# Shaping a nanobody against Hydra acylphosphatase

The target is acylphosphatase from Hydra vulgaris: MASPGYNVTVFFEVFGKVQNVFFRKYTQKNARILGLTGWVMNTKENTVVGVIQGNEESVNKMKQWLTNEGSPKSKIEKCLFREEIASSFNTFDIRK

The starting binder is a 112-residue nanobody: EVQLVESGGGLVQAGGSLRLSCVASGITVDTSVLAWYRQPPGNERDWVATIYRETIFYADSVKGRFTVSRDNAKNTLYLQMNSLEPEDTATYYCWDYGEAIWGQGTLVTVSS

Backbone model:
């Protein structure tokens, strides 16, 4: 159970070599380790988009991972974040 | 084939309201990651809002004035624009992140 006043919801879009490098799998793994909910999917413009939701500390750690690390074979060129308050997810899923 | 068709643009006085529609085919607005963008004359496209399910993100410049909604039965995404300002003048586009598809756009002109 998370404190209701501390949940942060962030939409992200990651640009670079981020498809066909297991990026979504590693994103899901890291989100789950951090206790985040949300989803991730590939786009036809060769980016990865998704939403992460959870406490501010965990969201910030995930933003750092998405910006600076990614999956082992990925090369991250840019990451965009858009924030909102007051939404909830129950799981973190990979979408098609 | 995925297709997005915007409508509802027009000329409106500052302070007025318009509702834009984006009719989708080939995707389901309920389960798609969709956005509204706008392109002011002579400028690049600016992000306006993103919606997935119950989660909506708005650009700071439109918060409190614009509302995104959808009608799943009509497979249509809406943008309700209130308290319009001349700076809102732009061609408005519907965007689907998954398919990377733009609509043709609908022009909104806000006069002082």
């Amino acid at each position: 159970m998370a404190s209701p006043g501390y949940n942060v919801t962030v939409f992200f879009e990651v640009f670079g070599k981020v498809q066909n490098v297991f990026f979504r799998k590693y994103t899901q793994k890291n989100a789950r380790i951090l206790g985040l909910t949300g989803w991730v999917m590939n786009t036809k413009e060769n980016t990865v988009v998704g939403v992460i939701q959870g406490n501010e500390e965990s969201v910030n750690k995930m933003k750092q991972w998405l910006t600076n690390e990614g999956s082992p074979k990925s090369k991250i060129e840019k990451c965009l974040f858009r924030e909102e308050i007051a939404s909830s997810f129950n799981t973190f899923d990979i979408r098609k | 084939e995925v297709q997005l068709v915007e409508s509802g643009g027009g000329l409106v006085q500052a302070g007025g309201s318009l509702r834009l529609s984006c009719v989708a085919s080939g995707i389901t607005v309920d389960t798609s990651v969709l956005a509204w963008y706008r392109q002011p004359p002579g400028n690049e496209r600016d992000w306006v809002a993103t919606i997935y399910r119950e989660t909506i993100f708005y650009a700071d410049s439109v918060k409190g004035r614009f509302t995104v909604s959808r009608d799943n039965a009509k497979n249509t995404l809406y943008l309700q624009m209130n308290s319009l300002e001349p700076e809102d003048t732009a061609t408005y586009y519907c965007w689907d992140y998954g398919e990377a598809i733009w609509g043709q756009g609908t022009l909104v002109t806000v006069s002082s």

The site is a face of target strands that includes F11, W39, M41 and the stretch from R82 to E84, with a loop carrying K44 and E45 beside it. At the start, the nanobody's CDR1 and CDR2 loops meet the strands, CDR3 reaches the target loop, and framework residues W47 and K63 meet target R82 and E84.

All structures and outcomes here are computed, and none has been measured. Residues are numbered sequentially along each chain, without an antibody numbering scheme. Substitutions are always in the binder, and each variant is compared with its parent, the best design so far.

## 1. Y52Q

What happens when Y52 in CDR2 becomes glutamine?

The variant is predicted to bind far worse, so the starting design remains the parent. Y52 rests against target W39, F89 and R95, whereas the glutamine variant cannot be placed reliably on the target. A polar amide may be a poor match for this largely aromatic patch.

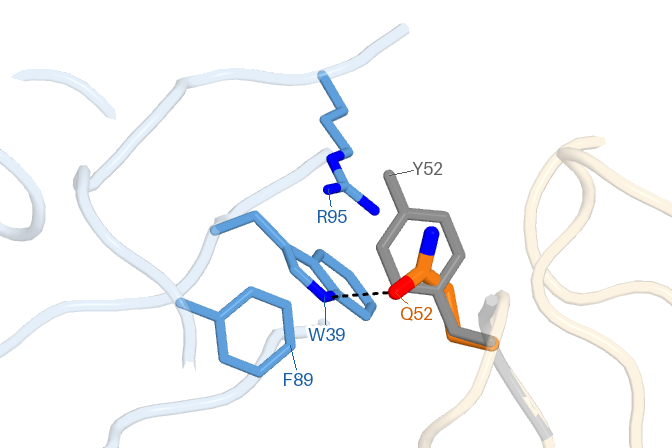
Y52Q is shown with target W39, F89 and R95, with the old side chain in gray, the new one in orange and target residues in blue. The close-ups each come from a single predicted structure, whose polar contacts are dashed; the text follows the consensus of the predictions, so the two can differ.

## 2. Y58W

How does the design fare with tryptophan in place of Y58 in CDR2?

Predicted binding improves, and Y58W is carried forward. Y58 only grazes target E84, and W58 makes no lasting target contact. Elsewhere, target R95 loses its hydrogen bond to the backbone of binder T31 and its contact with binder Y52. These changes do not explain the gain.

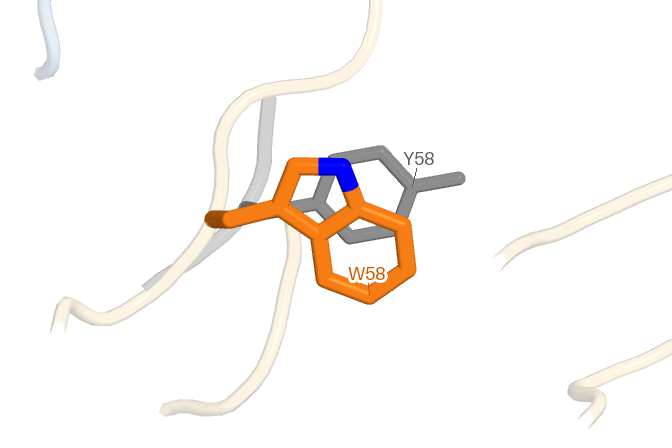
Y58W is shown with no target residue near enough to be drawn.

## 3. A100T

What does threonine do in place of A100 in CDR3?

The model expects much weaker binding, and the parent is kept. A100 nestles against target K44 and E45, but with threonine no dependable complex emerges. Threonine branches right next to the backbone, which may make it too bulky for such a close approach.

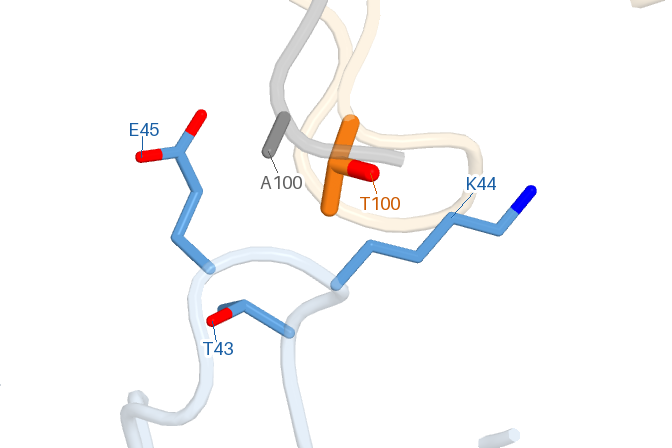
A100T is shown beside target T43, K44 and E45.

## 4. F57N

What follows from changing F57 in CDR2 to asparagine?

This variant is predicted to bind far worse and is dropped. The F57 ring spans target T9, V10 and F11 on one strand and R82, E83 and E84 on another. With asparagine, the nanobody's placement becomes uncertain. A short polar side chain probably cannot cover the surface that the broad hydrophobic ring buries.

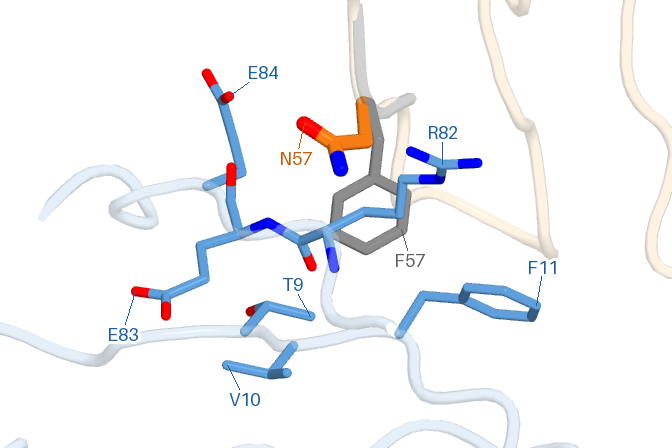
F57N, laid onto the parent's pose, is shown with target T9, V10, F11, R82, E83 and E84.

## 5. E99Q

How does binding respond when E99 in CDR3 becomes glutamine?

Computed binding falls sharply, so E99 stays. The glutamate forms a salt bridge with target K44, while the variant has no reliable bound arrangement. Glutamine keeps nearly the same shape but lacks the negative charge, which suggests that the charge is what matters.

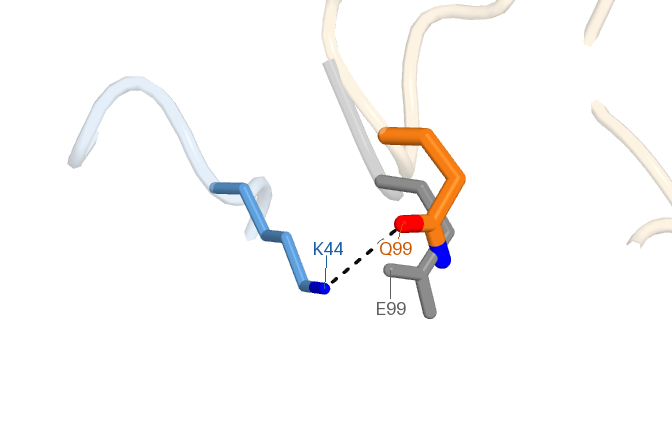
E99Q is shown with target K44.

## 6. V33Y

What is the effect of tyrosine in place of V33 in CDR1?

Binding is predicted to be far worse, and the parent stands. V33 sits against target F11 and W39, a natural setting for a compact hydrophobic side chain. The model cannot settle on a complex for Y33, perhaps because its ring needs more room than these aromatic neighbors leave.

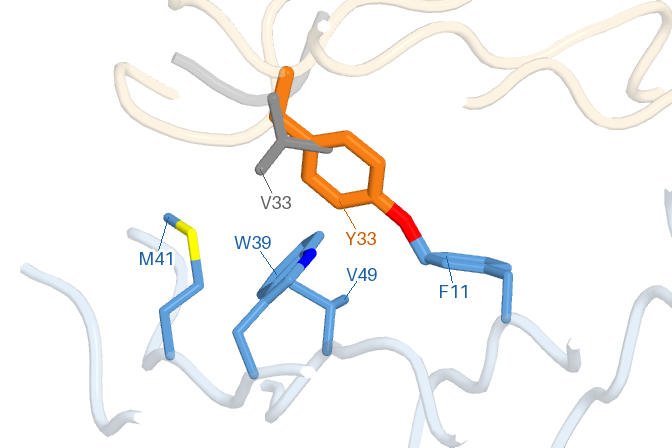
V33Y is shown among target F11, W39, M41 and V49.

## 7. Y52G

What happens when Y52 in CDR2 gives up its side chain and becomes glycine?

The variant is predicted to bind better and becomes the parent, now carrying Y58W and Y52G. Tyrosine leans on target W39, which glycine only brushes, so added contact cannot account for the gain. Removing the ring may ease crowding or let CDR2 relax, without introducing the polar amide that glutamine brings.

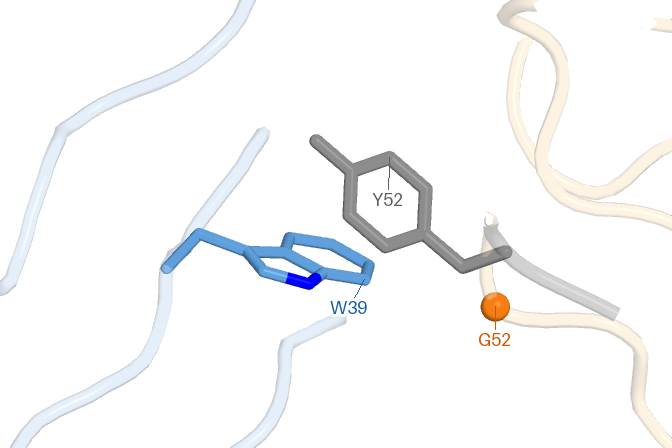
Y52G is shown beside target W39.

## 8. Y97H

How does histidine perform in place of Y97 in CDR3?

The prediction is for far worse binding, so Y97 is retained. The tyrosine lies against target F11 and E13, and the histidine variant finds no trustworthy position on the target. Its smaller, more polar ring probably makes a poorer partner for target F11.

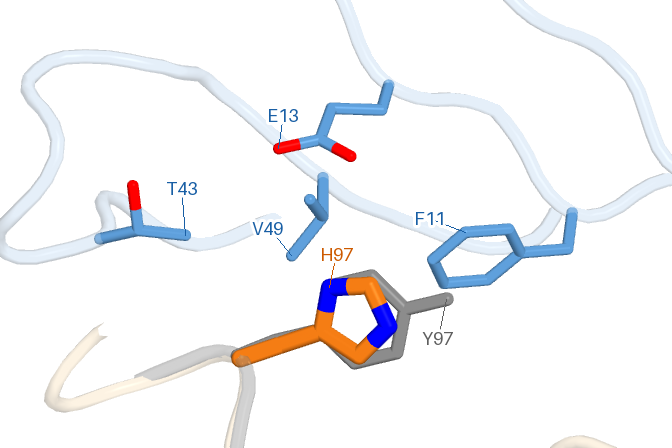
Y97H, laid onto the parent's pose, is shown with target F11, E13, T43 and V49.

## 9. E54D

What comes of shortening E54 in CDR2 to aspartate?

Predicted binding is about the same, and the parent is kept. E54 touches target F89 and forms a salt bridge with target R95, while the shorter D54 holds no persistent contact. That bridge therefore appears dispensable, unlike the one between binder E99 and target K44.

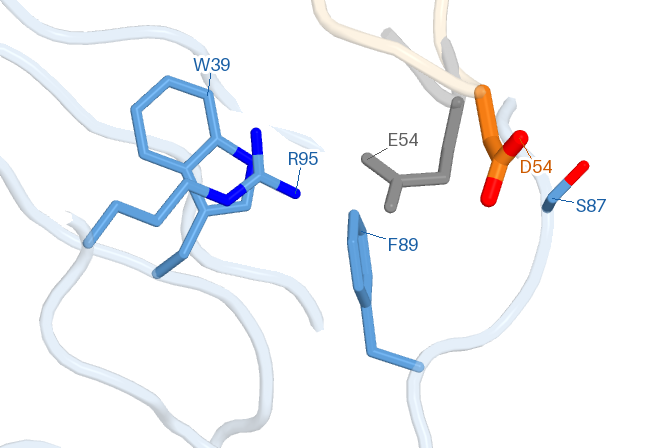
E54D is shown with target W39, S87, F89 and R95.

## 10. T55S

What happens when T55 in CDR2 is trimmed to serine?

The variant is expected to bind about as well as the parent and is not adopted. T55 rests on target A86, whereas S55 only skims target T9, S87 and F89. Both side chains are small and carry a hydroxyl, and threonine's extra methyl group seems to add little.

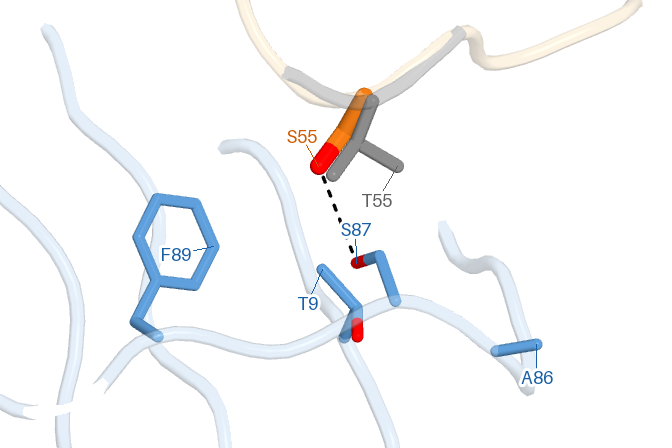
T55S is shown with target T9, A86, S87 and F89.

## 11. G98A

What does alanine do in place of G98 in CDR3?

Computed binding hardly changes, so the parent keeps G98. The backbone hydrogen bond between this position and the backbone of target K44 survives, and the new methyl group touches target M41. There seems to be room for a side chain here, although this added contact brings no clear benefit.

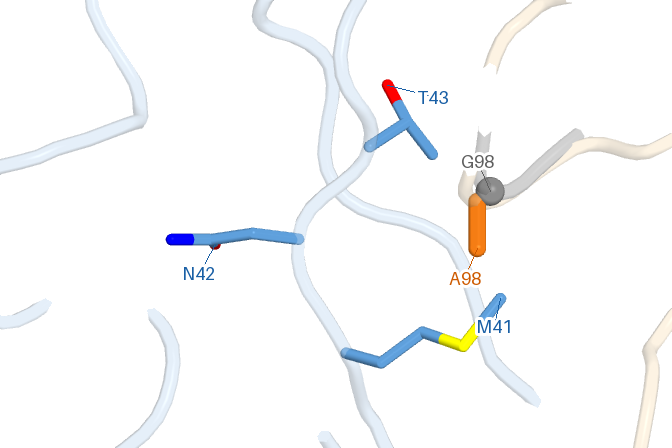
G98A is shown with target M41, N42 and T43.

## 12. E54W

How does the design respond to tryptophan in place of E54 in CDR2?

It is predicted to bind far worse, and E54 stays. The parent's contacts with target F89 and R95 give way to a complex that cannot be modelled reliably. Aspartate loses those contacts at no apparent cost, so the likelier problem is tryptophan's bulk or the removal of the negative charge.

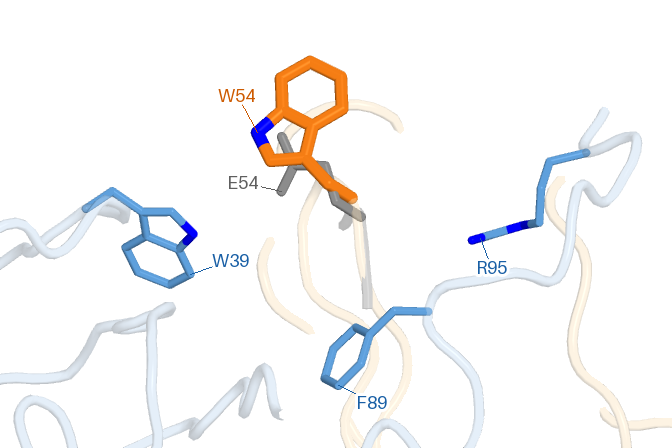
E54W is shown with target W39, F89 and R95.

## 13. R53M, I56L and F57L

What is the combined effect of R53M, I56L and F57L, all in CDR2?

Together they give far worse predicted binding, and none is kept. M53 trades an approach to the like-charged target R95 for contact with target W39, and position 56 still just grazes target E84. L57 keeps target T9, F11 and E83 but loses V10, V51, R82 and E84. Binder T55 picks up target V51, while binder Y97 loses target E13.

The reduced coverage at position 57 is a plausible cause, in line with F57N, but no substitution here is tested alone.

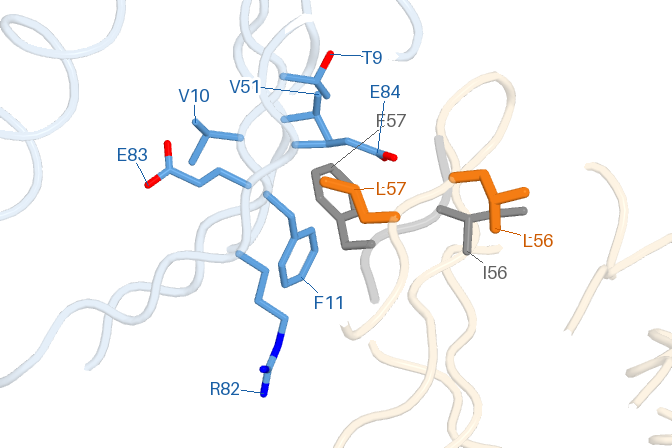
F57L and I56L are shown with target T9, V10, F11, V51, R82, E83 and E84.

## 14. T31D, G52Y and T55S

What happens when T31D in CDR1 joins G52Y and T55S in CDR2?

Modelled binding is much weaker, leaving the parent in place. Neither residue at position 31 holds a target contact. Y52 again leans on target W39, S55 lacks threonine's contact with target A86, and binder E99 no longer nestles against target K44.

T55S alone is neutral and G52Y undoes an earlier gain, so the tyrosine is a reasonable suspect, though D31 may also contribute.

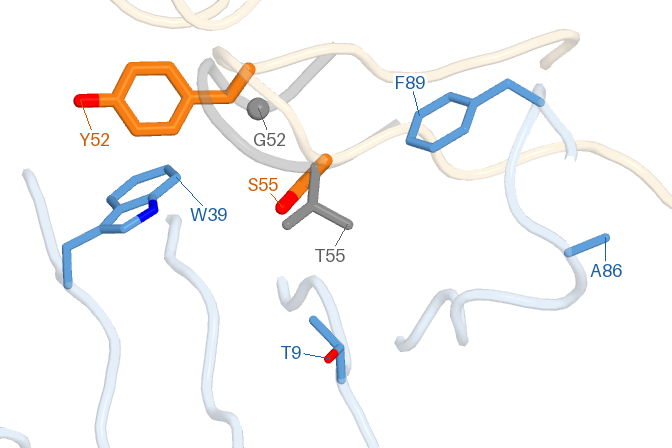
T55S and G52Y are shown with target T9, W39, A86 and F89.

## 15. T55L

How does leucine fare in place of T55 in CDR2?

The variant is predicted to bind worse and is set aside. The contact at this position shifts from target A86 to target F89. Although leucine against phenylalanine looks like a good hydrophobic match, the results for threonine and serine suggest that a small, polar side chain suits this spot better.

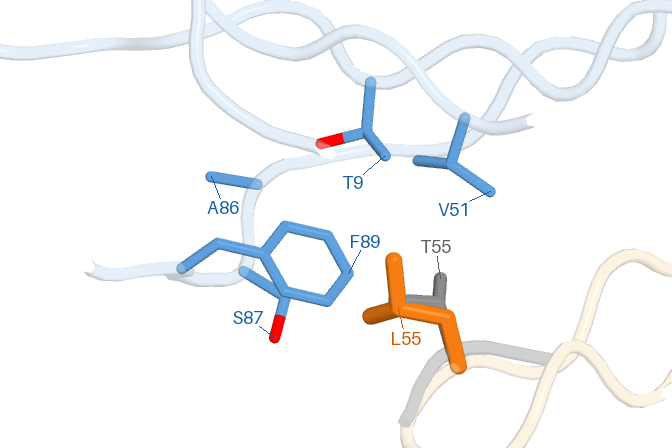
T55L is shown with target T9, V51, A86, S87 and F89.

## 16. G52L, G98R and A100S

What follows from combining G52L in CDR2 with G98R and A100S in CDR3?

The combination is predicted to bind better, and all three substitutions pass into the new parent. L52 makes fuller contact with target W39 than glycine does. R98 lies against target M41 and preserves the backbone hydrogen bond to target K44. S100 stays close to target K44 and E45 and adds hydrogen bonding to their backbone. Meanwhile, binder F57 loses target V51.

Serine offers a hydroxyl without threonine's branch, and leucine offers a hydrophobic surface without tyrosine's rigid ring. Either could help, as could R98, but the credit cannot be divided.

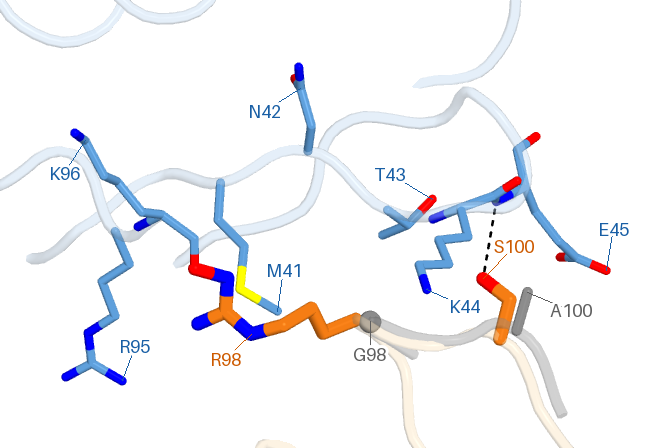
G98R and A100S are shown with target M41, N42, T43, K44, E45, R95 and K96.

## 17. V33R, Y97R and R98S

What results from V33R in CDR1 together with Y97R and R98S in CDR3?

Predicted binding drops steeply, and the parent is unchanged. In the parent, V33 meets target W39 and M41, Y97 meets target F11, and R98 meets target M41 and the K44 backbone. The variant yields no credible placement. Long, charged arginines probably suit this hydrophobic surface poorly, although the individual effects are unknown.

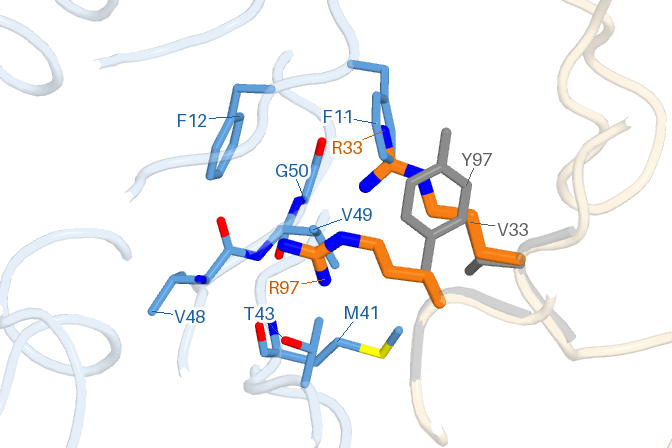
Y97R and V33R, laid onto the parent's pose, are shown with target residues including F11, M41, T43 and V49.

## 18. L52Y, W58Y and R98Q

How does the design fare with L52Y and W58Y in CDR2 plus R98Q in CDR3?

It is predicted to bind far worse, so the parent stays. Y52 still meets target W39, and Q98 keeps both the contact with target M41 and the backbone bond to target K44. Y58 loses tryptophan's faint touch on target E84, while binder F57 regains target V51.

Such similar contacts do not explain the drop. Both tyrosines have been replaced in earlier gains, which makes their return suspect, but R98Q cannot be ruled out.

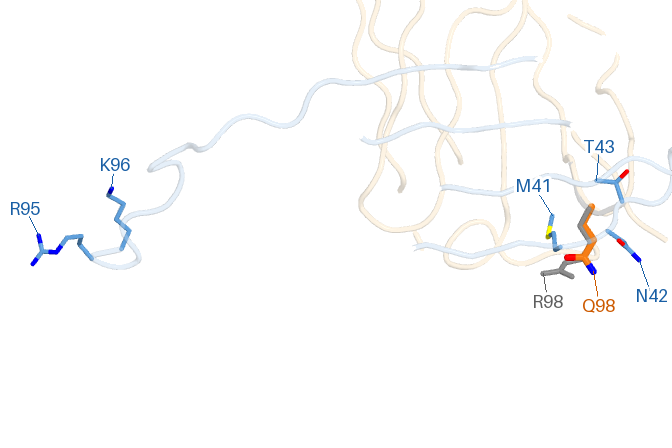
R98Q is shown with target M41, N42, T43, R95 and K96.

## What this target wants from a binder

The best design is the variant from trial 16: EVQLVESGGGLVQAGGSLRLSCVASGITVDTSVLAWYRQPPGNERDWVATILRETIFWADSVKGRFTVSRDNAKNTLYLQMNSLEPEDTATYYCWDYRESIWGQGTLVTVSS

It differs from the start by Y52L, Y58W, G98R and A100S. It is predicted to bind far better than the starting nanobody, and its modelled interface is moderately confident.

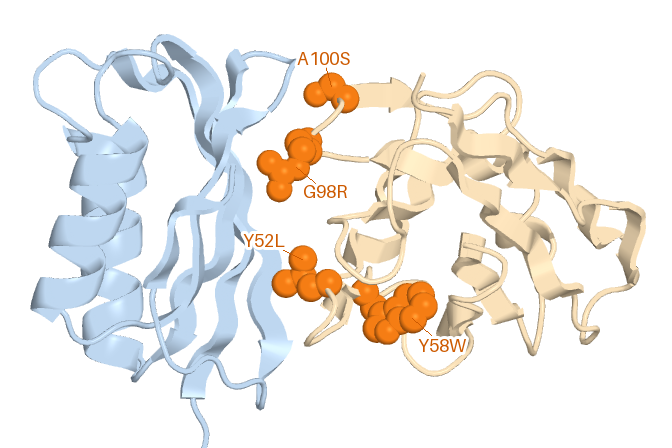
The final complex is shown with the target in pale blue, the binder in pale orange and the side chains that differ from the start as orange spheres.

On the target's strands, the predictions favor hydrophobic side chains of the appropriate size. Binder F57 spans target T9 to F11 and R82 to E84, binder Y97 covers target F11, and the compact binder V33 fits against target W39 and M41. At binder position 52, glycine is favored over tyrosine, and leucine is part of the best combination. Tryptophan is preferred at binder position 58, for reasons the contacts do not reveal.

At the target's K44 and E45 loop, the predictions favor a negative charge at binder position 99 and a small, unbranched residue at 100. The backbone of binder residue 98 bonds to target K44 with several different side chains. Binder W47, K63 and W95 also contact the target, but their importance is untested.

The predictions argue against smaller, more polar replacements at binder positions 57 and 97, bulky ones at 33, 54 and 55, glutamine at 52 or 99, and threonine at 100. They reward a good fit at the main contacts more consistently than simply adding new ones.